# Fitting a nanobody to a Fructilactobacillus DUF1659 protein

A phenylalanine on a helix is the landmark of this site on the DUF1659 domain-containing protein from Fructilactobacillus. The binder, a 122-residue nanobody, covers that helix and a neighbouring strand. Every structure and binding effect here is computed, not measured.

Target sequence: MKKNWLKTTATFTMVGEAHLKGRKVNYANLVDNISDEQLAKFGAILSDLSGEAVQKIVVNNSSVIAE

Starting nanobody: EVQLVESGGGLVQPGGSLTLSCAASGFTFSLFDMAWYRQAPGKKRELVAGILLDGTTMYMDSVKGRFTISRDNAKNSVYLQMNSLRAEDTAVYYCARGFFPSGSSRSVGPSWGQGTLVTVSS

A model of the two together, with the target as the first chain:
Amino acid sequence: MKKNWLKTTATFTMVGEAHLKGRKVNYANLVDNISDEQLAKFGAILSDLSGEAVQKIVVNNSSVIAE
Amino acid sequence: EVQLVESGGGLVQPGGSLTLSCAASGFTFSLFDMAWYRQAPGKKRELVAGILLDGTTMYMDSVKGRFTISRDNAKNSVYLQMNSLRAEDTAVYYCARGFFPSGSSRSVGPSWGQGTLVTVSS
Repeated sequence: MKKNWLKTTATFTMVGEAHLKGRKVNYANLVDNISDEQLAKFGAILSDLSGEAVQKIVVNNSSVIAE
Repeated sequence: EVQLVESGGGLVQPGGSLTLSCAASGFTFSLFDMAWYRQAPGKKRELVAGILLDGTTMYMDSVKGRFTISRDNAKNSVYLQMNSLRAEDTAVYYCARGFFPSGSSRSVGPSWGQGTLVTVSS
């Protein structure tokens, strides 16, 4: 059985005055081994755009296991 | 003085393509992460794509597979190749510089230029 990476996506939960419980934004085409630092840099870009704070980042990795 | 000048916008039919360019000056371009934002009338400004110093990219989910961000540090430029354009892509597109080079401090978000209008309609 062999594991093959398919994709990595991230969901950023942004909080601010208009979204006290958080609003989720989805981003795609992340690299397989994206680091916490790289994700934080993208989070900072999002925060500068909207004035909201990044509450959390959920990283979703998809792989297939096949013969 | 920091300047970001967007160009390449225009009127295009659905399914068409455009390449946006952003010429940067007044700062050491190669030390900053860069991004493209867009804003349609009555909508919030949204991050379309970002590119880090190491070439790592991230795209809004709705533009994945259609848009490609790139940078040319020798020309102090960032680009957005837009393919398979849809009516919902109609907006003013802004480029912005991102993260400051020496630490975790954040840059000011909006572009310093006027943006470039992309209109997708028949």

Numbering is sequential along each chain and follows no antibody scheme.

## 1. Leu52Arg

Applied to the starting design, Leu52Arg is predicted to disfavor binding. Leu52, in CDR2, rests against the target's Gln38, Lys41 and Phe42. The mutant has no reliable pose, but a long cation beside Lys41 is plausibly unwelcome.

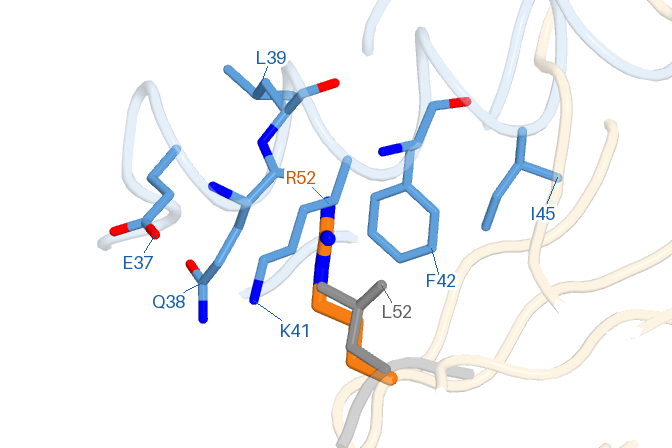
Leu52Arg overlaid on the earlier pose, with the old side chain gray, the new one orange, and target residues including Gln38, Lys41 and Phe42 blue. Throughout, dashed lines are the polar contacts of just the one model drawn; a bond that most other predictions lack is treated as absent in the text.

## 2. Tyr59Gln

There is reason to expect that Tyr59Gln makes binding stronger. Either residue at this CDR2 position pairs its backbone with the target's Ala28 and touches Asn29, but glutamine's amide adds a hydrogen bond to Asn29. The binder's Arg106 also gains a salt bridge to target Asp48. Both may help, and this mutant becomes the current lead.

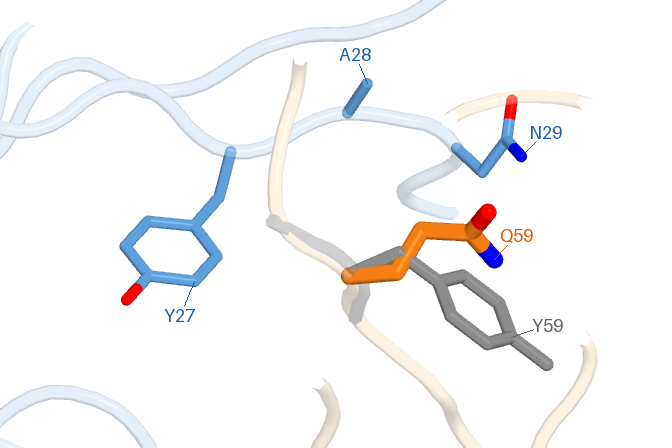
Tyr59Gln beside target Tyr27, Ala28 and Asn29.

## 3. Gly50Asn

The way I read the prediction, Gly50Asn is a large loss for binding. Gly50, in CDR2, only grazes the target's Phe42, and the mutant cannot be placed with confidence. I suspect there is too little room for a side chain.

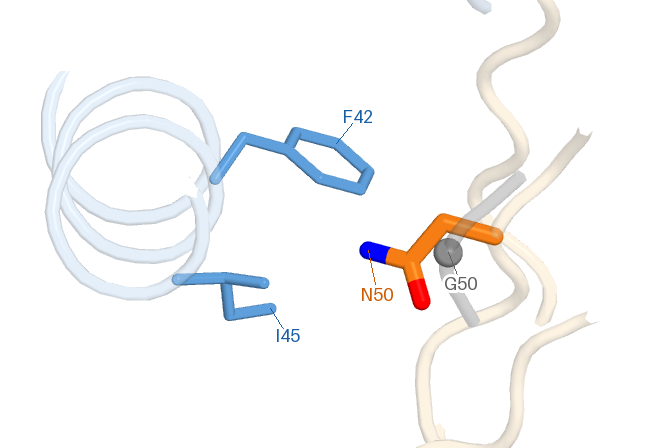
Gly50Asn with target Phe42 and Ile45.

## 4. Gly50Arg

Introduce Gly50Arg and what you get is a steep decline in predicted binding. Glycine's faint contact with target Phe42 again gives way to an uncertain pose. Crowding would explain both replacements, and arginine brings a charge to bury as well.

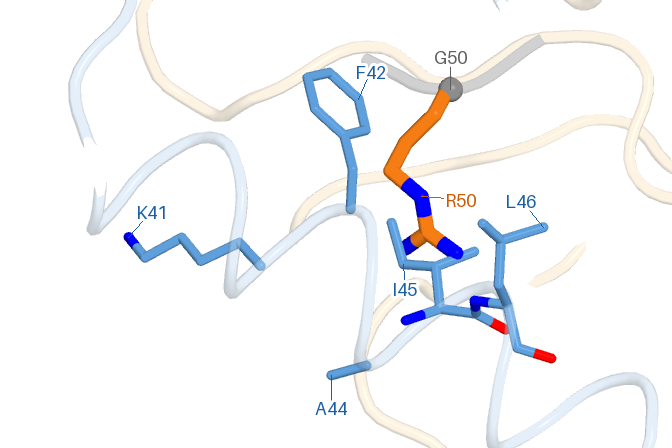
Gly50Arg overlaid on the earlier pose, near target Phe42, Ile45 and Leu46.

## 5. Thr56Ile

The computed binding call for Thr56Ile is a gain. Thr56, in CDR2, touches the target's Val31 and Phe42 and hydrogen-bonds to Gln38. Isoleucine gives up that bond but keeps the packing. It branches at the beta carbon just as threonine does, and its all-hydrocarbon side chain probably suits these greasy neighbours better. The replacement is carried forward.

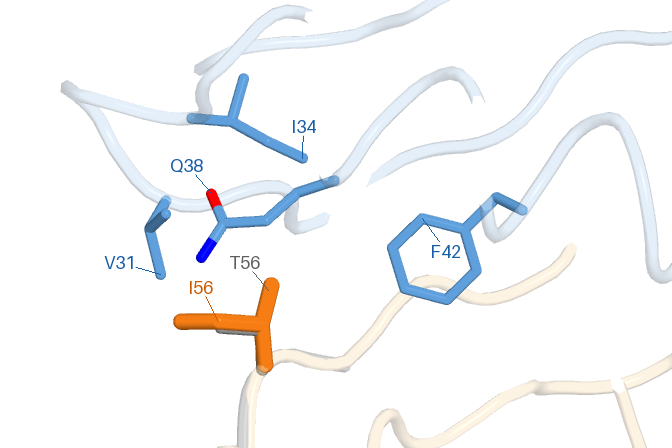
Thr56Ile among target Val31, Ile34, Gln38 and Phe42.

## 6. Leu53Asp

The binder bearing Leu53Asp is predicted to engage the target more tightly than the current lead does. Leu53, in CDR2, has no consistent partner, whereas aspartate forms a salt bridge with target Lys41. The binder's Asp33 now bridges to the same lysine, so charge pairing is the likely benefit. Asp53 joins the lead.

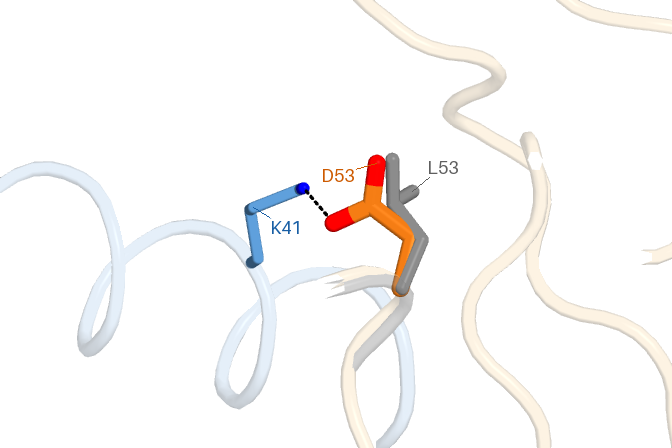
Leu53Asp next to target Lys41.

## 7. Ile56Leu

Applied to the current lead, Ile56Leu strongly disfavors modelled binding. Leucine keeps isoleucine's contacts with target Val31 and Phe42 and adds Ile34 and Gln38, so the contacts alone do not explain the drop. Moving the branch one carbon outward may spoil the fit.

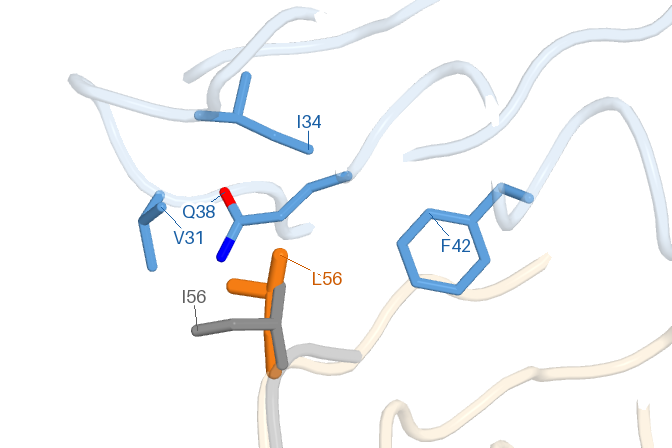
Ile56Leu with target Val31, Ile34, Gln38 and Phe42.

## 8. Met58Ile

Expect Met58Ile to make binding weaker. Both side chains at this CDR2 position sit among the target's Phe12, Tyr27, Leu30 and Phe42, and the binder's Ile56 even picks up target Gln38. With no partner lost, my guess is that flexible, unbranched methionine follows the pocket's shape better.

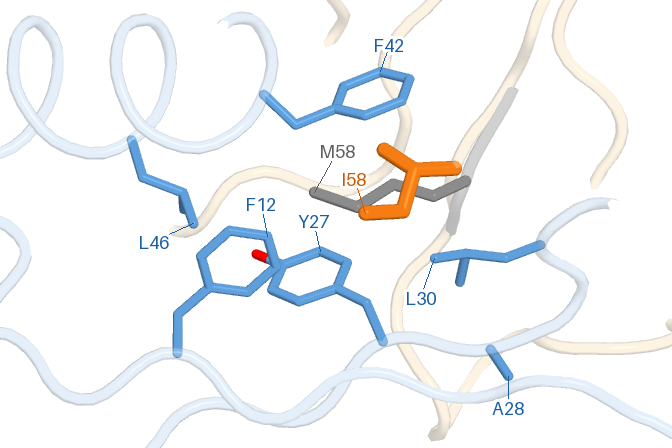
Met58Ile amid target Phe12, Tyr27, Leu30 and Phe42.

## 9. Ile56Ser

As I see it, Ile56Ser is a predicted loss for binding. Serine keeps target Val31 and hydrogen-bonds to Gln38, but loses Phe42, while the binder's Met58 gains target Leu46. The new contacts apparently do not repay the lost packing against the ring.

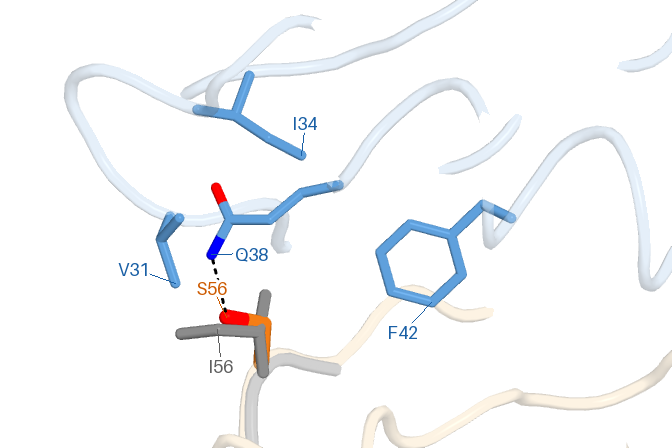
Ile56Ser near target Val31, Gln38 and Phe42.

## 10. Phe100Tyr

Introduce Phe100Tyr and you get essentially no shift in computed binding. Phe100, in CDR3, makes no persistent contact in the current lead, and tyrosine merely brushes target Asp48. The extra hydroxyl seems to add little, so phenylalanine stays.

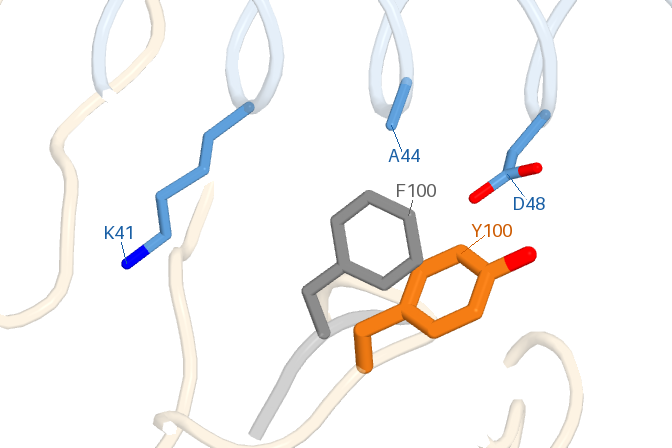
Phe100Tyr with target Lys41, Ala44 and Asp48.

## 11. Leu52Thr

The predicted binding call for Leu52Thr is a large loss. Leucine lies across target Gln38, Lys41 and Phe42, while the threonine mutant yields no trustworthy pose. A shorter, more polar side chain probably cannot cover that stretch of helix.

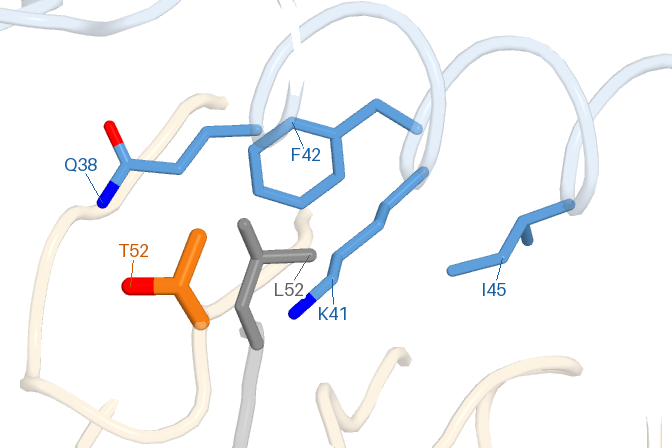
Leu52Thr beside target Gln38, Lys41, Phe42 and Ile45.

## 12. Gly50Phe

The binder bearing Gly50Phe is expected to engage the target far less tightly than the current lead does. A ring might seem a good partner for target Phe42, which glycine hardly reaches, yet no convincing pose emerges. Polar, charged and aromatic replacements all fare badly, which points to lack of space.

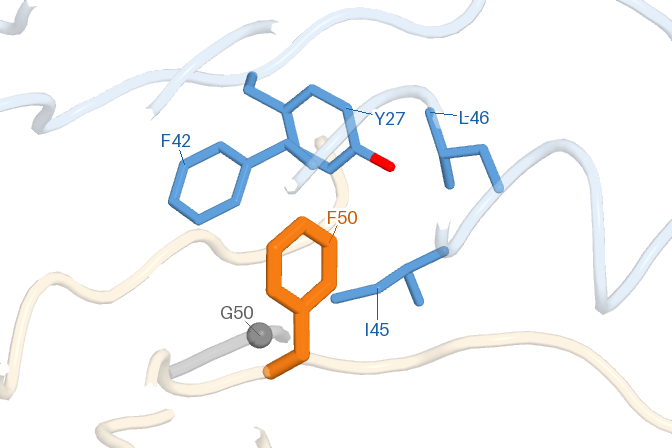
Gly50Phe with target Tyr27, Phe42, Ile45 and Leu46.

## 13. Met58Phe

Applied to the current lead, Met58Phe heavily disfavors predicted binding. Methionine nestles among target Phe12, Tyr27, Leu30 and Phe42, but the mutant's placement is uncertain. Taken with Met58Ile, this suggests that being hydrophobic is not enough, and that a rigid ring fits even worse than a branch.

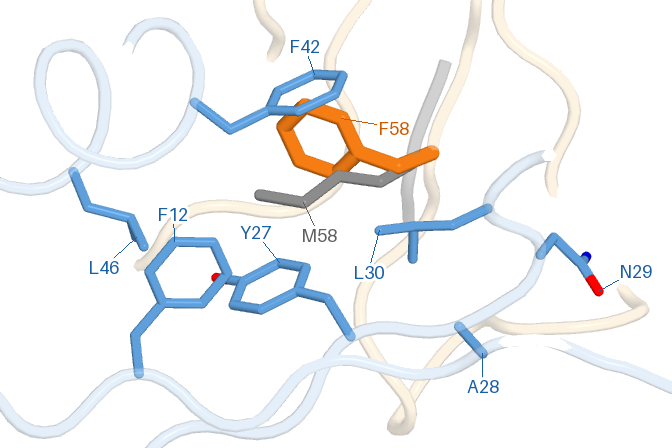
Met58Phe overlaid on the earlier pose, among target Phe12, Tyr27, Leu30 and Phe42.

## 14. Asp33Glu

There is reason to expect that Asp33Glu weakens binding. This CDR1 position keeps its salt bridge to target Lys41 and adds contact with Ile45, so the cause is not evident. Perhaps the extra methylene makes the bridge more strained.

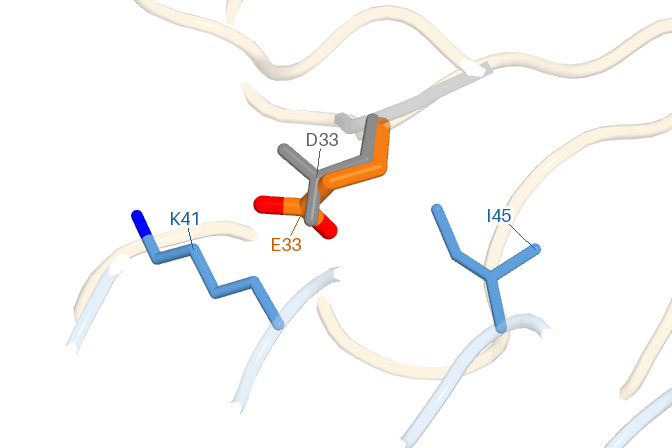
Asp33Glu beside target Lys41 and Ile45.

## 15. Ile56Gln

By my reading, Ile56Gln is a major loss for modelled binding. Isoleucine touches target Val31 and Phe42, whereas glutamine touches Val31 and Gln38. Across this position, compact beta-branched residues seem to fit best, and the longer leucine and glutamine cost more than little serine.

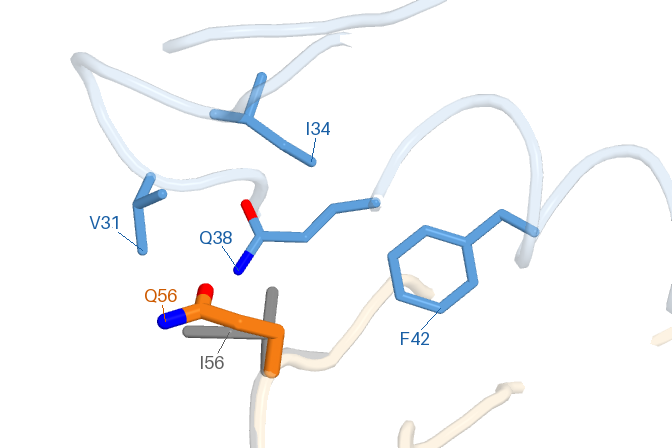
Ile56Gln among target Val31, Ile34, Gln38 and Phe42.

## 16. Leu52Val

Introduce Leu52Val and predicted binding falls sharply. No dependable pose shows what replaces leucine's contacts with target Gln38, Lys41 and Phe42. Since nonpolar valine suffers as threonine does, leucine's reach and shape probably matter along with its hydrophobicity.

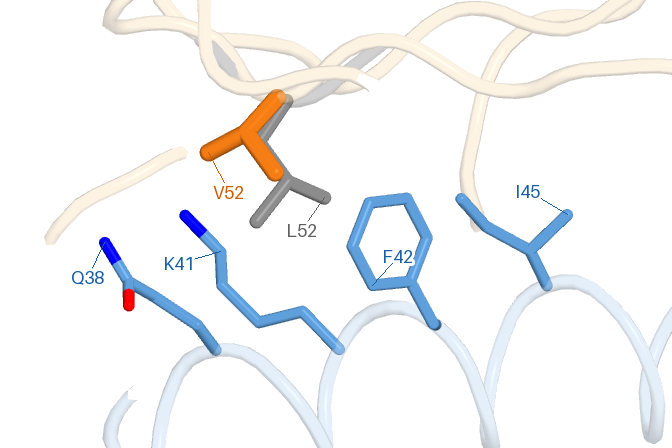
Leu52Val overlaid on the earlier pose, near target Gln38, Lys41 and Phe42.

## 17. Phe99Ser

The computed call for Phe99Ser is a gain in binding. Phe99, in CDR3, leans on the target's Asp48. Serine hydrogen-bonds to that residue instead, and the binder's Pro110 now settles against it too. A hydroxyl is plausibly better company for an acid than a bulky ring is, and the replacement is kept.

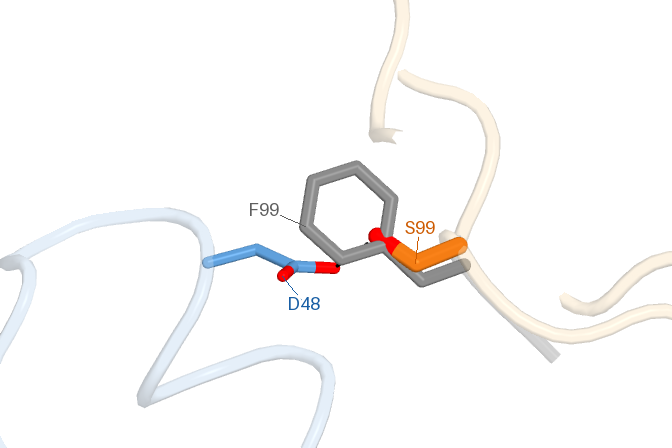
Phe99Ser next to target Asp48.

## What this target wants

The best design carries Leu53Asp + Thr56Ile + Tyr59Gln + Phe99Ser. It is predicted to bind far better than the start, and its interface is modelled with confidence.

Final sequence: EVQLVESGGGLVQPGGSLTLSCAASGFTFSLFDMAWYRQAPGKKRELVAGILDDGITMQMDSVKGRFTISRDNAKNSVYLQMNSLRAEDTAVYYCARGSFPSGSSRSVGPSWGQGTLVTVSS

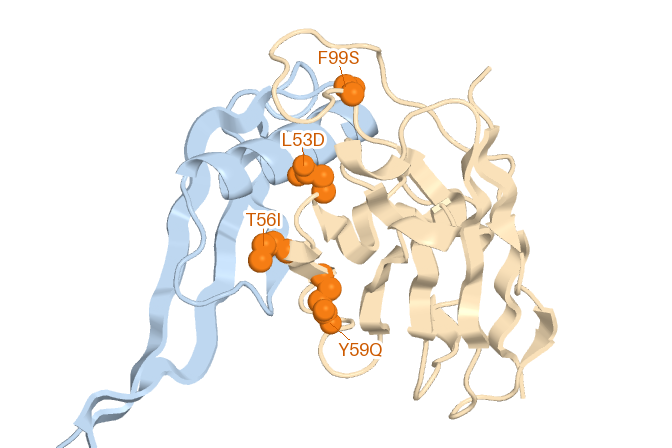
The final complex, with the target pale blue, the binder pale orange and the side chains that differ from the start as orange spheres.

The predictions favor a closely fitted CDR2 around the target's Phe42: leucine at binder position 52, beta-branched isoleucine at 56, flexible methionine at 58 and glycine at 50. Around that core they favor matched polar partners, with the binder's Asp33 and Asp53 on target Lys41, Gln59 on target Asn29 and Ser99 on target Asp48.

The framework supplies further modelled contacts, though no mutant tests them. The binder's Tyr37 and Arg45 meet target Leu49, its Leu47 lies against Tyr27, Ile45 and Leu46, and its Asp61 pairs backbones with Asn26.

The predictions argue against adding a side chain at binder position 50, shortening 52 or making it positive, putting longer or polar residues at 56, placing a branch or ring at 58, and lengthening the acid at 33. Around Phe42, they appear to reward side-chain shape more than additional contacts.